Mutating a nanobody against an Exiguobacterium alpha/beta hydrolase

The target was an alpha/beta hydrolase from an unclassified Exiguobacterium, possibly one domain of it: MKLLPPKPFYYEGGERAVLLLHSFTSNPNDMKKLSRYLQQNHYSCYAPTLSGHVLPAEELLNYGPADWSQDVLDGYQLLQDKGFEQIAVVGLSLGGVLAVNYSPLICFAN

The starting nanobody, numbered sequentially along the chain: EVQLVESGGGLVQAGGSLRLSCAASGRTSSISTMGWFRQAPGKERTFVARILWSDGKAYYADSVKGRFTISRDNAKNTVYLQMNSLKPEDTAIYYCAAEDKEYPFLPYAYWGQGTQVTVSS

Here is the predicted structure of the unmutated complex.
């Protein structure tokens, strides 16, 4: 099995979108299995990298909850710009906390 | 660069039909998705339909499902929007837009000038 570089990804799947937020110290690759499942069920999925992640570990010291909240807003805006009218926000652990603090449509898993 | 030119707009009575065309030129091999947006007077531009260039799958805004059909002609680098059962609420400037496969996180980098559709009651 090859290790893929952890990058943001977008999977086109339908007229409804899901913004998927990875957990603290993690990366968007952890969202791929859920995103493929959602795609097969006709959801389009976007999984950004939260600021400071996927960089040398000390970079996380330069970022905090306000930065990650902005990352959520930016991801939501990207999906709006693609034309989505229905956008759910889903997150794990840190991503779940961010999703609860922001979203007109809140979904999370622990 | 990609250039997009819309055509086919006009005035039509409610219940009627129009077919819009959007011809793409330039570096068309970079197109991953083409779509239609519309802007009614005093409103923000909103999504209407998109078609994926790779497999031809199409997606629609709820307000137009069952009435509008997006299609493509790969040989002519053209997409069409067949608009049936038109309503006064469909009155807007219709814009063609395209995404570049090299920039998947830059939604709709290319836009046409728009074509007016007016639906009278």

All structures and binding effects here are model predictions, and experiments might show something different.

The first mutant was R50H, in CDR2 of the binder. R50 formed a salt bridge with target E12, hydrogen bonded to the backbone of G14 and lay against F84. With R50H, the predicted association with the target deteriorated sharply, and the starting sequence remained the working design. The mutant could not be placed on the target with confidence. Histidine is shorter than arginine and mostly uncharged, so it probably could neither pair with E12 in the same way nor reach the G14 backbone.

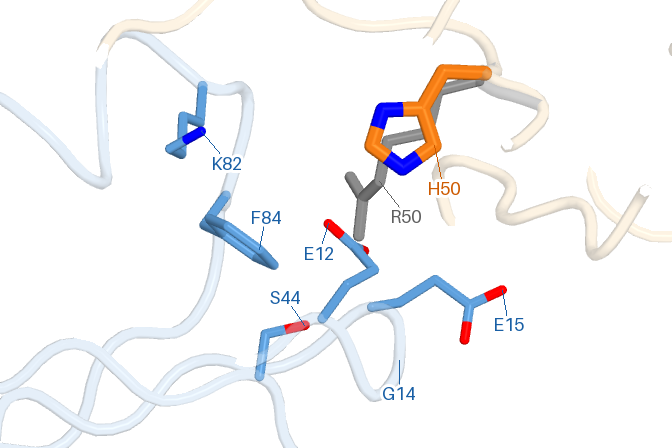
R50H laid onto the earlier design's pose near target E12, G14 and F84, with the old side chain gray, the new one orange and target residues blue. Only one of the repeated predictions is pictured each time, with dashes for its possible hydrogen bonds; the text goes by what most predictions agree on, which may be fewer bonds.

S29F/F105V changed two binder loops at once. S29 in CDR1 had no consistent contact with the target, while F105 in CDR3 sat against target P8, F9, Y46 and L78. The binder with S29F/F105V was expected to bind more avidly than the starting sequence, and it became the working design. F29 made no consistent contact either, and V105 kept P8, F9 and Y46 but no longer reached L78. Elsewhere, binder D62 gained a backbone hydrogen bond with target E85, binder Y60 lost one with E15, and binder Y59 lost touch with E12 and G13. Valine may be enough to cover this hydrophobic patch, but neither mutation was tested alone, so the gain could not be assigned to one of them.

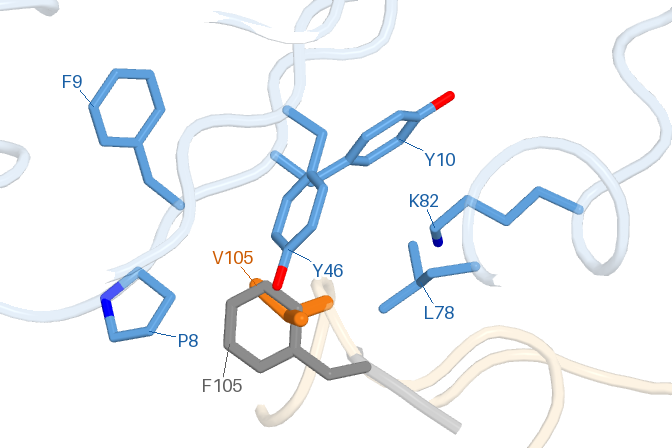
F105V beside target P8, F9, Y46 and L78.

Y59K altered a CDR2 tyrosine that rested on G14 and E15 in a target loop. Predicted binding was greatly diminished in this mutant, and the mutation was dropped. No reliable binding mode emerged. A lysine near the acidic E15 might look attractive, but glycine leaves the target backbone exposed, and a flat ring probably covers that surface better than a thin, flexible chain.

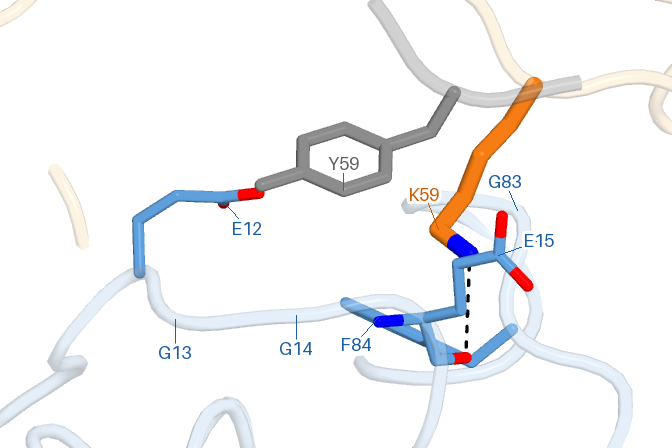
Y59K next to the target stretch from E12 to E15.

V105N put a polar amide in place of the binder valine that touched target P8, F9 and Y46. For this variant, the computed strength of binding shrank, so V105 stayed. N105 held on to Y46 alone. Its neighbor P104 picked up a contact with target F9, but backbone hydrogen bonds were lost between binder P104 and target K82 and between binder D62 and target E85. Asparagine is close to valine in size, which suggested that the problem was polarity against a proline and aromatic rings.

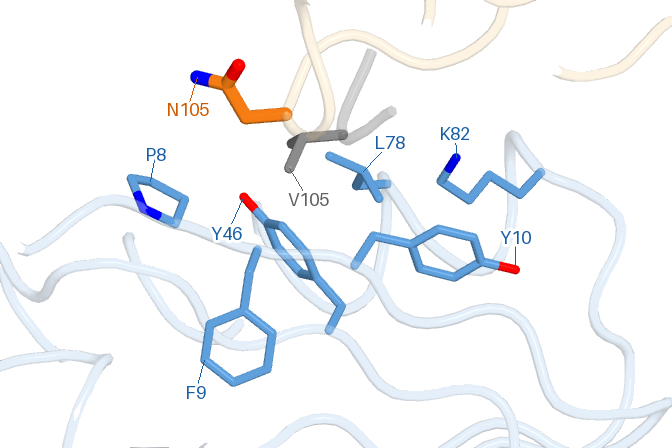
V105N with target P8, F9 and Y46.

E99V replaced the CDR3 glutamate that formed a salt bridge with K82, on a target helix. Under E99V, modelled binding was far worse, and the working design kept E99. The model found no convincing arrangement for the complex. Valine is short and carries no charge, so the likely cost was leaving K82 without its acidic partner.

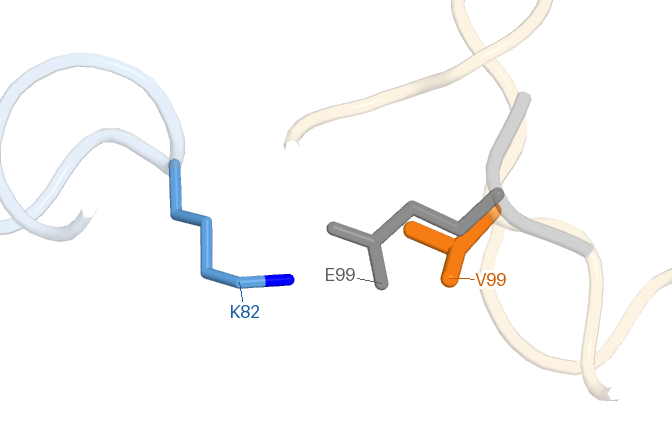
E99V and target K82.

R50Y returned to the binder arginine that engaged target E12, G14 and F84. Edited this way, the binder was predicted to bind much less strongly, and R50 was retained. Its position on the target was again uncertain. Tyrosine offers a ring that could meet F84 and a hydroxyl that can donate a hydrogen bond, but it has no positive charge. Together with R50H, this suggested that an aromatic ring could not stand in for the long reach and charged tip of arginine.

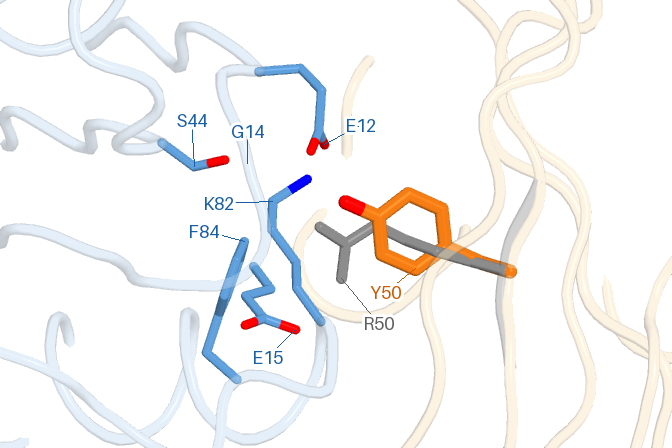
R50Y laid onto the earlier design's pose, near target E12, G14 and F84.

V105E introduced a negative charge where the binder valine met target P8, F9 and Y46. With V105E, the association seemed to deteriorate in the predictions, and the mutation was not kept. E105 lost those contacts and only grazed target L78. The backbone hydrogen bonds from binder D62 to E85 and from binder P104 to K82 disappeared, as they had with asparagine. A carboxylate is costly to strip of water, and this largely nonpolar patch probably offered little in return.

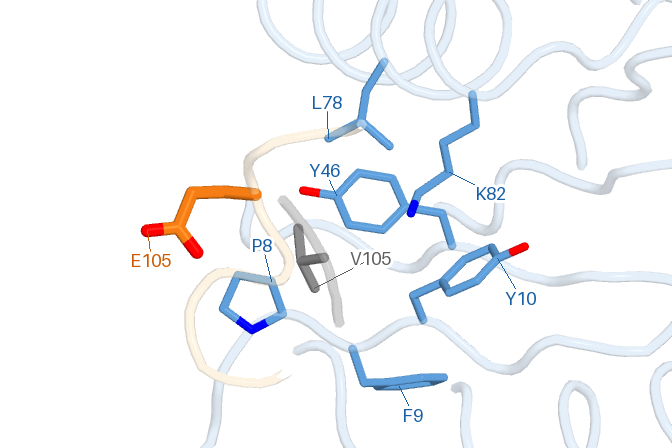
V105E among target P8, F9, Y46 and L78.

Y108V shortened a CDR3 residue that leaned against target K82. The binder with Y108V was expected to bind far less avidly than the working design, which stayed as it was. No trustworthy model of the bound mutant was obtained. A tyrosine ring can lie along the hydrocarbon stem of a lysine and interact favorably with its charge. Valine is hydrophobic too, but probably lacked the length and flat face needed here.

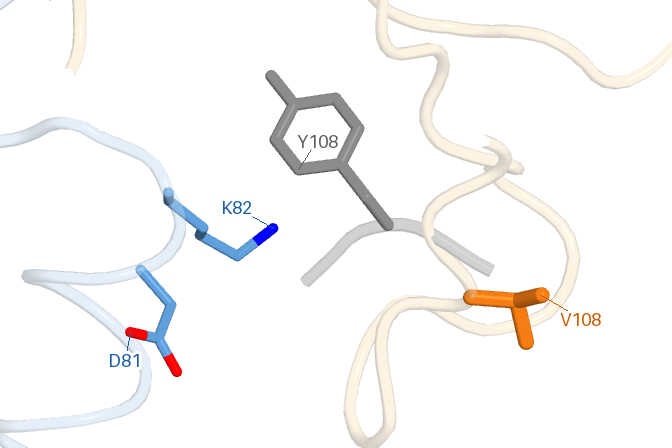
Y108V near target D81 and K82.

Y59W/P107G combined a larger ring in CDR2 with the removal of a side chain in CDR3. Binder Y59 had covered target G14 and E15, and binder P107 had nestled against the target helix at L78, D81 and K82. Predicted binding was severely diminished in this mutant, and neither mutation was carried forward. The complex had no well-defined geometry. Tryptophan may have been too bulky for the loop surface, and glycine may have both removed the helix contact and loosened CDR3. Either or both could have been responsible.

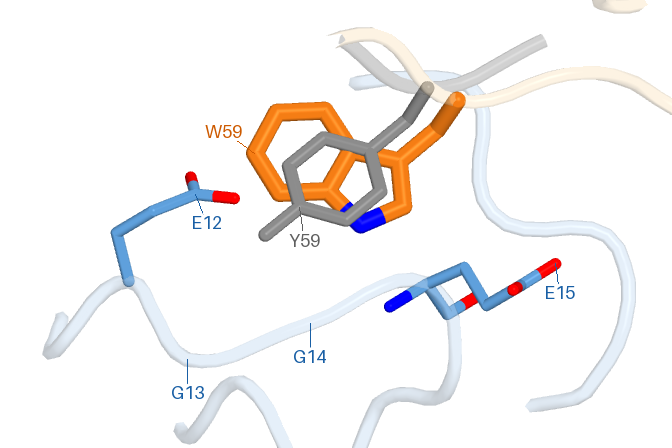
Y59W, from the Y59W/P107G mutant, beside target G14 and E15.

Y59H/E99N changed the binder tyrosine lying on target G14 and E15 along with the glutamate paired with target K82. For this variant, the computed strength of binding fell steeply, and both mutations were discarded. The model could not settle on a placement. Asparagine is polar but neutral, so it could not preserve the salt bridge, and E99V had already suggested that this mattered. Histidine offers a smaller ring than tyrosine, though the mutant did not show whether that did any harm of its own.

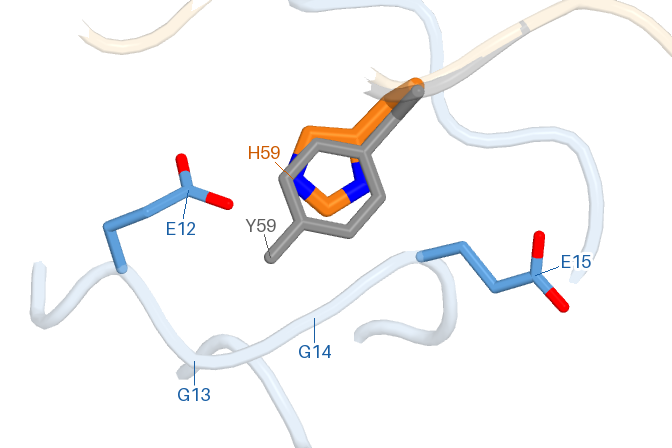
Y59H, from the Y59H/E99N mutant, laid onto the earlier design's pose near target G14 and E15.

P107L was a single mutation of the CDR3 proline that contacted target L78, D81 and K82. Under P107L, binding was predicted to be much worse, so the proline stayed. The mutant could not be positioned reliably. Leucine is nonpolar like proline, but it projects farther and does not lock the backbone. The position probably depended on a compact ring that fitted the helix and held the loop in shape, a reading that was also consistent with the mutant containing P107G.

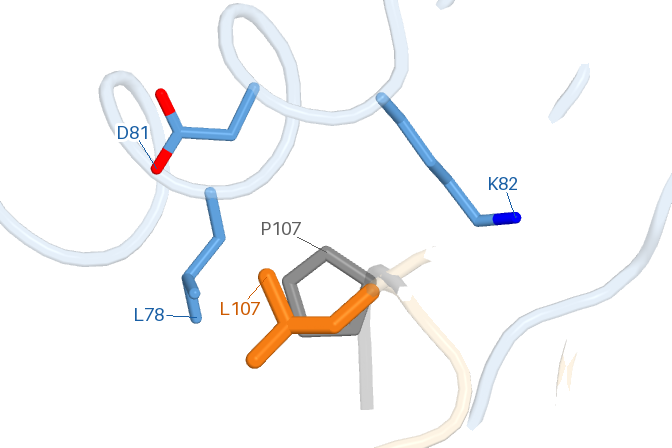
P107L facing target L78, D81 and K82.

K57G removed a CDR2 lysine side chain that had no persistent contact with the target. With this mutation, the binder was predicted to bind more strongly, and K57G joined S29F/F105V in the working design. G57 did not engage the target either, so the contacts did not explain the gain. Glycine allows backbone angles that other residues disfavor, and it may have eased the CDR2 turn between L52 and Y59.

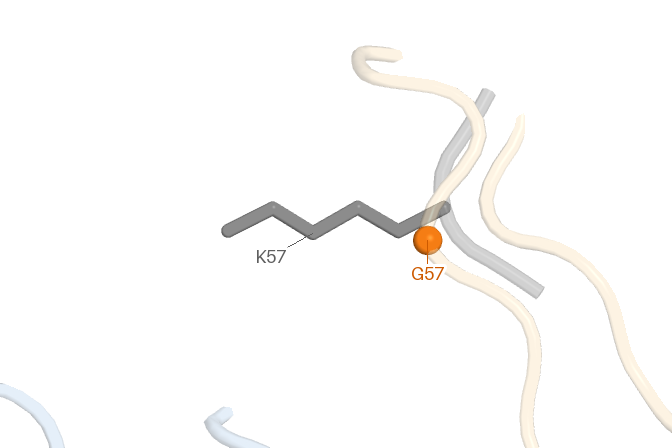
K57G, with no target residue close enough to be drawn.

D55S changed a nearby CDR2 residue that also made no regular contact with the target. With D55S, the modelled association seemed to hold at about the same level, and the working design kept D55. Serine likewise stayed clear of the target. This position apparently tolerated the loss of its negative charge, as might be expected for a swap between small polar residues outside the interface.

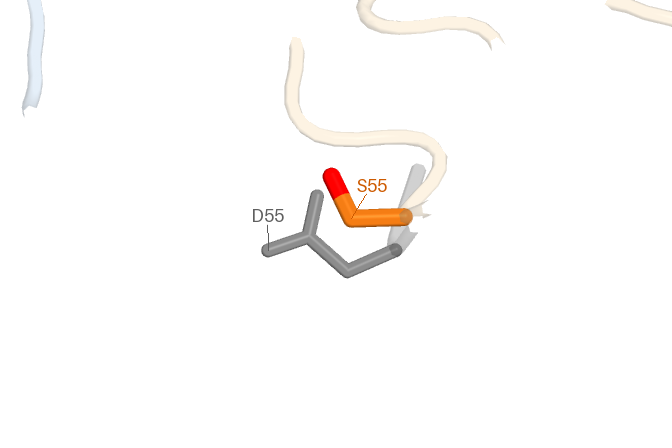
D55S, with no target residue near enough to appear.

L52H replaced a CDR2 leucine that lay against target E12, the salt bridge partner of binder R50. The binder with L52H was expected to bind much less avidly than the working design, and the mutation was set aside. H52 still touched E12. In CDR3, binder V105 regained a contact with target P8 that had lapsed in the working design, while binder P107 lost its contact with K82. These modest changes did not readily account for so large a drop. One possibility was that leucine shielded the salt bridge from water better than the polar histidine did.

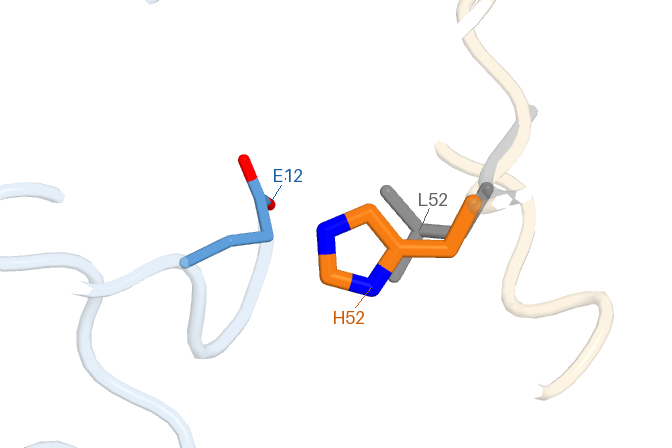
L52H beside target E12.

E99Y put an aromatic residue in place of the binder glutamate that paired with target K82. Predicted binding was heavily diminished in this mutant, and E99 remained. No credible bound structure was found. Tyrosine can associate with lysine, as binder Y108 did, but that evidently did not substitute for a charge pair. Valine, tyrosine and the asparagine in Y59H/E99N all removed the negative charge, which was the simplest shared explanation for their outcomes.

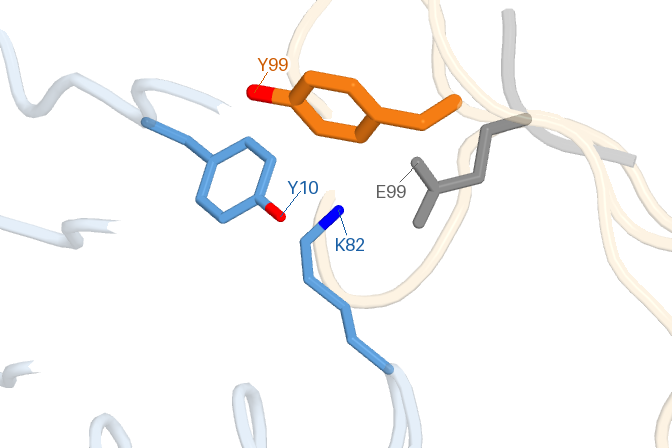
E99Y near target Y10 and K82.

V105D placed a short acidic side chain at the binder position that, in the working design at this stage, touched target F9 and Y46. For this variant, the predicted strength of binding shrank markedly, and valine was kept. D105 contacted P8 and Y46 but not F9, which was touched by binder P104 instead. The backbone hydrogen bonds from binder D62 to E85 and from binder P104 to K82 were lost once more. Asparagine, glutamate and aspartate thus all pointed toward a preference for a nonpolar residue. Aspartate may have been especially awkward because its short chain cannot easily carry the charge out to water.

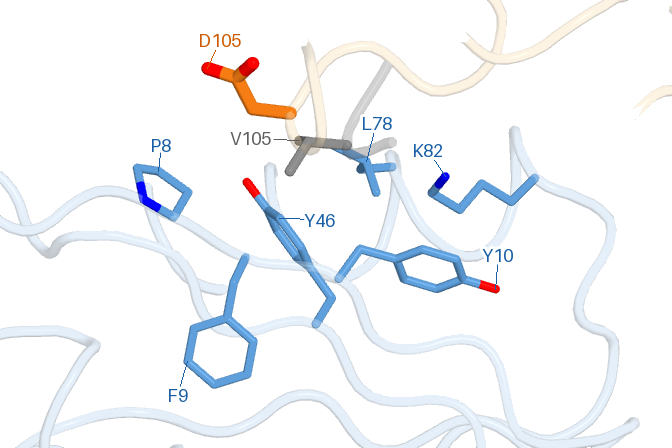
V105D with target P8, F9 and Y46.

A109P changed the CDR3 residue just after Y108, an alanine with no stable target contact. Under A109P, computed binding was better, and the mutation entered the working design. P109 also made no stable contact, so any explanation was indirect. Proline restricts the backbone, and it may have steadied the stretch that presents P107 and Y108 to the target helix.

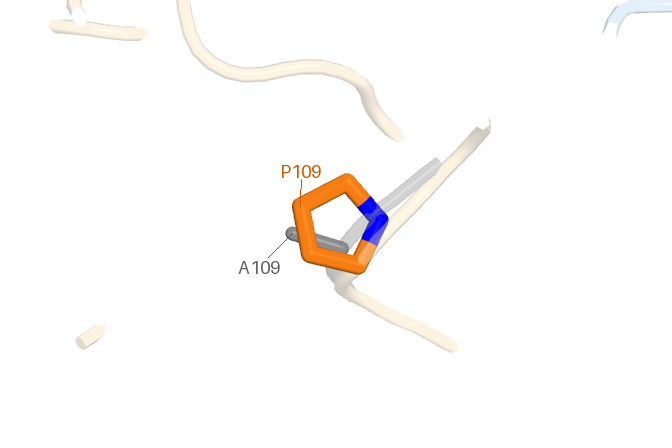
A109P, with no target residue within drawing distance.

The best design overall was S29F/K57G/F105V/A109P. It was predicted to bind far better than the starting nanobody, although confidence in its modelled interface was only moderate.

Its sequence was: EVQLVESGGGLVQAGGSLRLSCAASGRTFSISTMGWFRQAPGKERTFVARILWSDGGAYYADSVKGRFTISRDNAKNTVYLQMNSLKPEDTAIYYCAAEDKEYPVLPYPYWGQGTQVTVSS

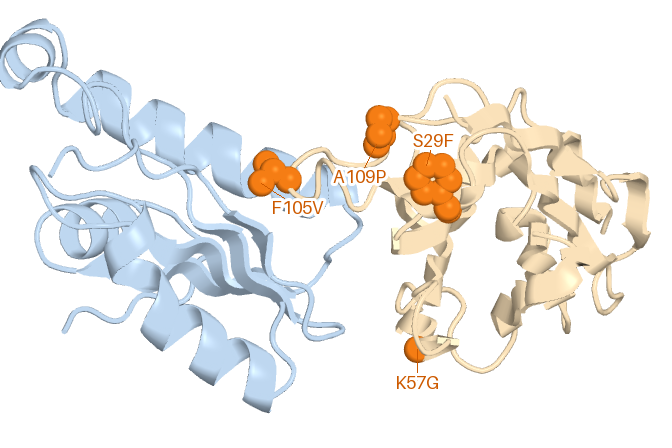
The whole final complex, with the target pale blue, the binder pale orange and the side chains that differ from the start as orange spheres.

Against this target, the predictions favored a binder that engaged both the E12 to E15 loop and the helix carrying K82. At the loop, they favored arginine at binder position 50 for E12, the G14 backbone and nearby F84, leucine at 52 against E12, and tyrosine at 59 over G14 and E15. At the helix, they favored glutamate at 99 to pair with K82, tyrosine at 108 alongside it, and proline at 107 against L78, D81 and K82. The target's F9 and Y46 were best met by a nonpolar residue at 105, valine in the best design.

The final model also had binder F47 against target G83, a salt bridge from binder K65 to E15, and backbone hydrogen bonds from binder P104 to K82 and from binder D62 to E85, where the two acids lay close despite their like charges. None of these binder positions was mutated, so their importance was untested.

The predictions argued against removing the charge at 50 or 99, giving up the ring at 59, 107 or 108, placing histidine at 52, or putting a polar or acidic residue at 105. The single mutations they favored, glycine at 57 and proline at 109, lay just outside the contact surface, where they may have helped shape the binding loops.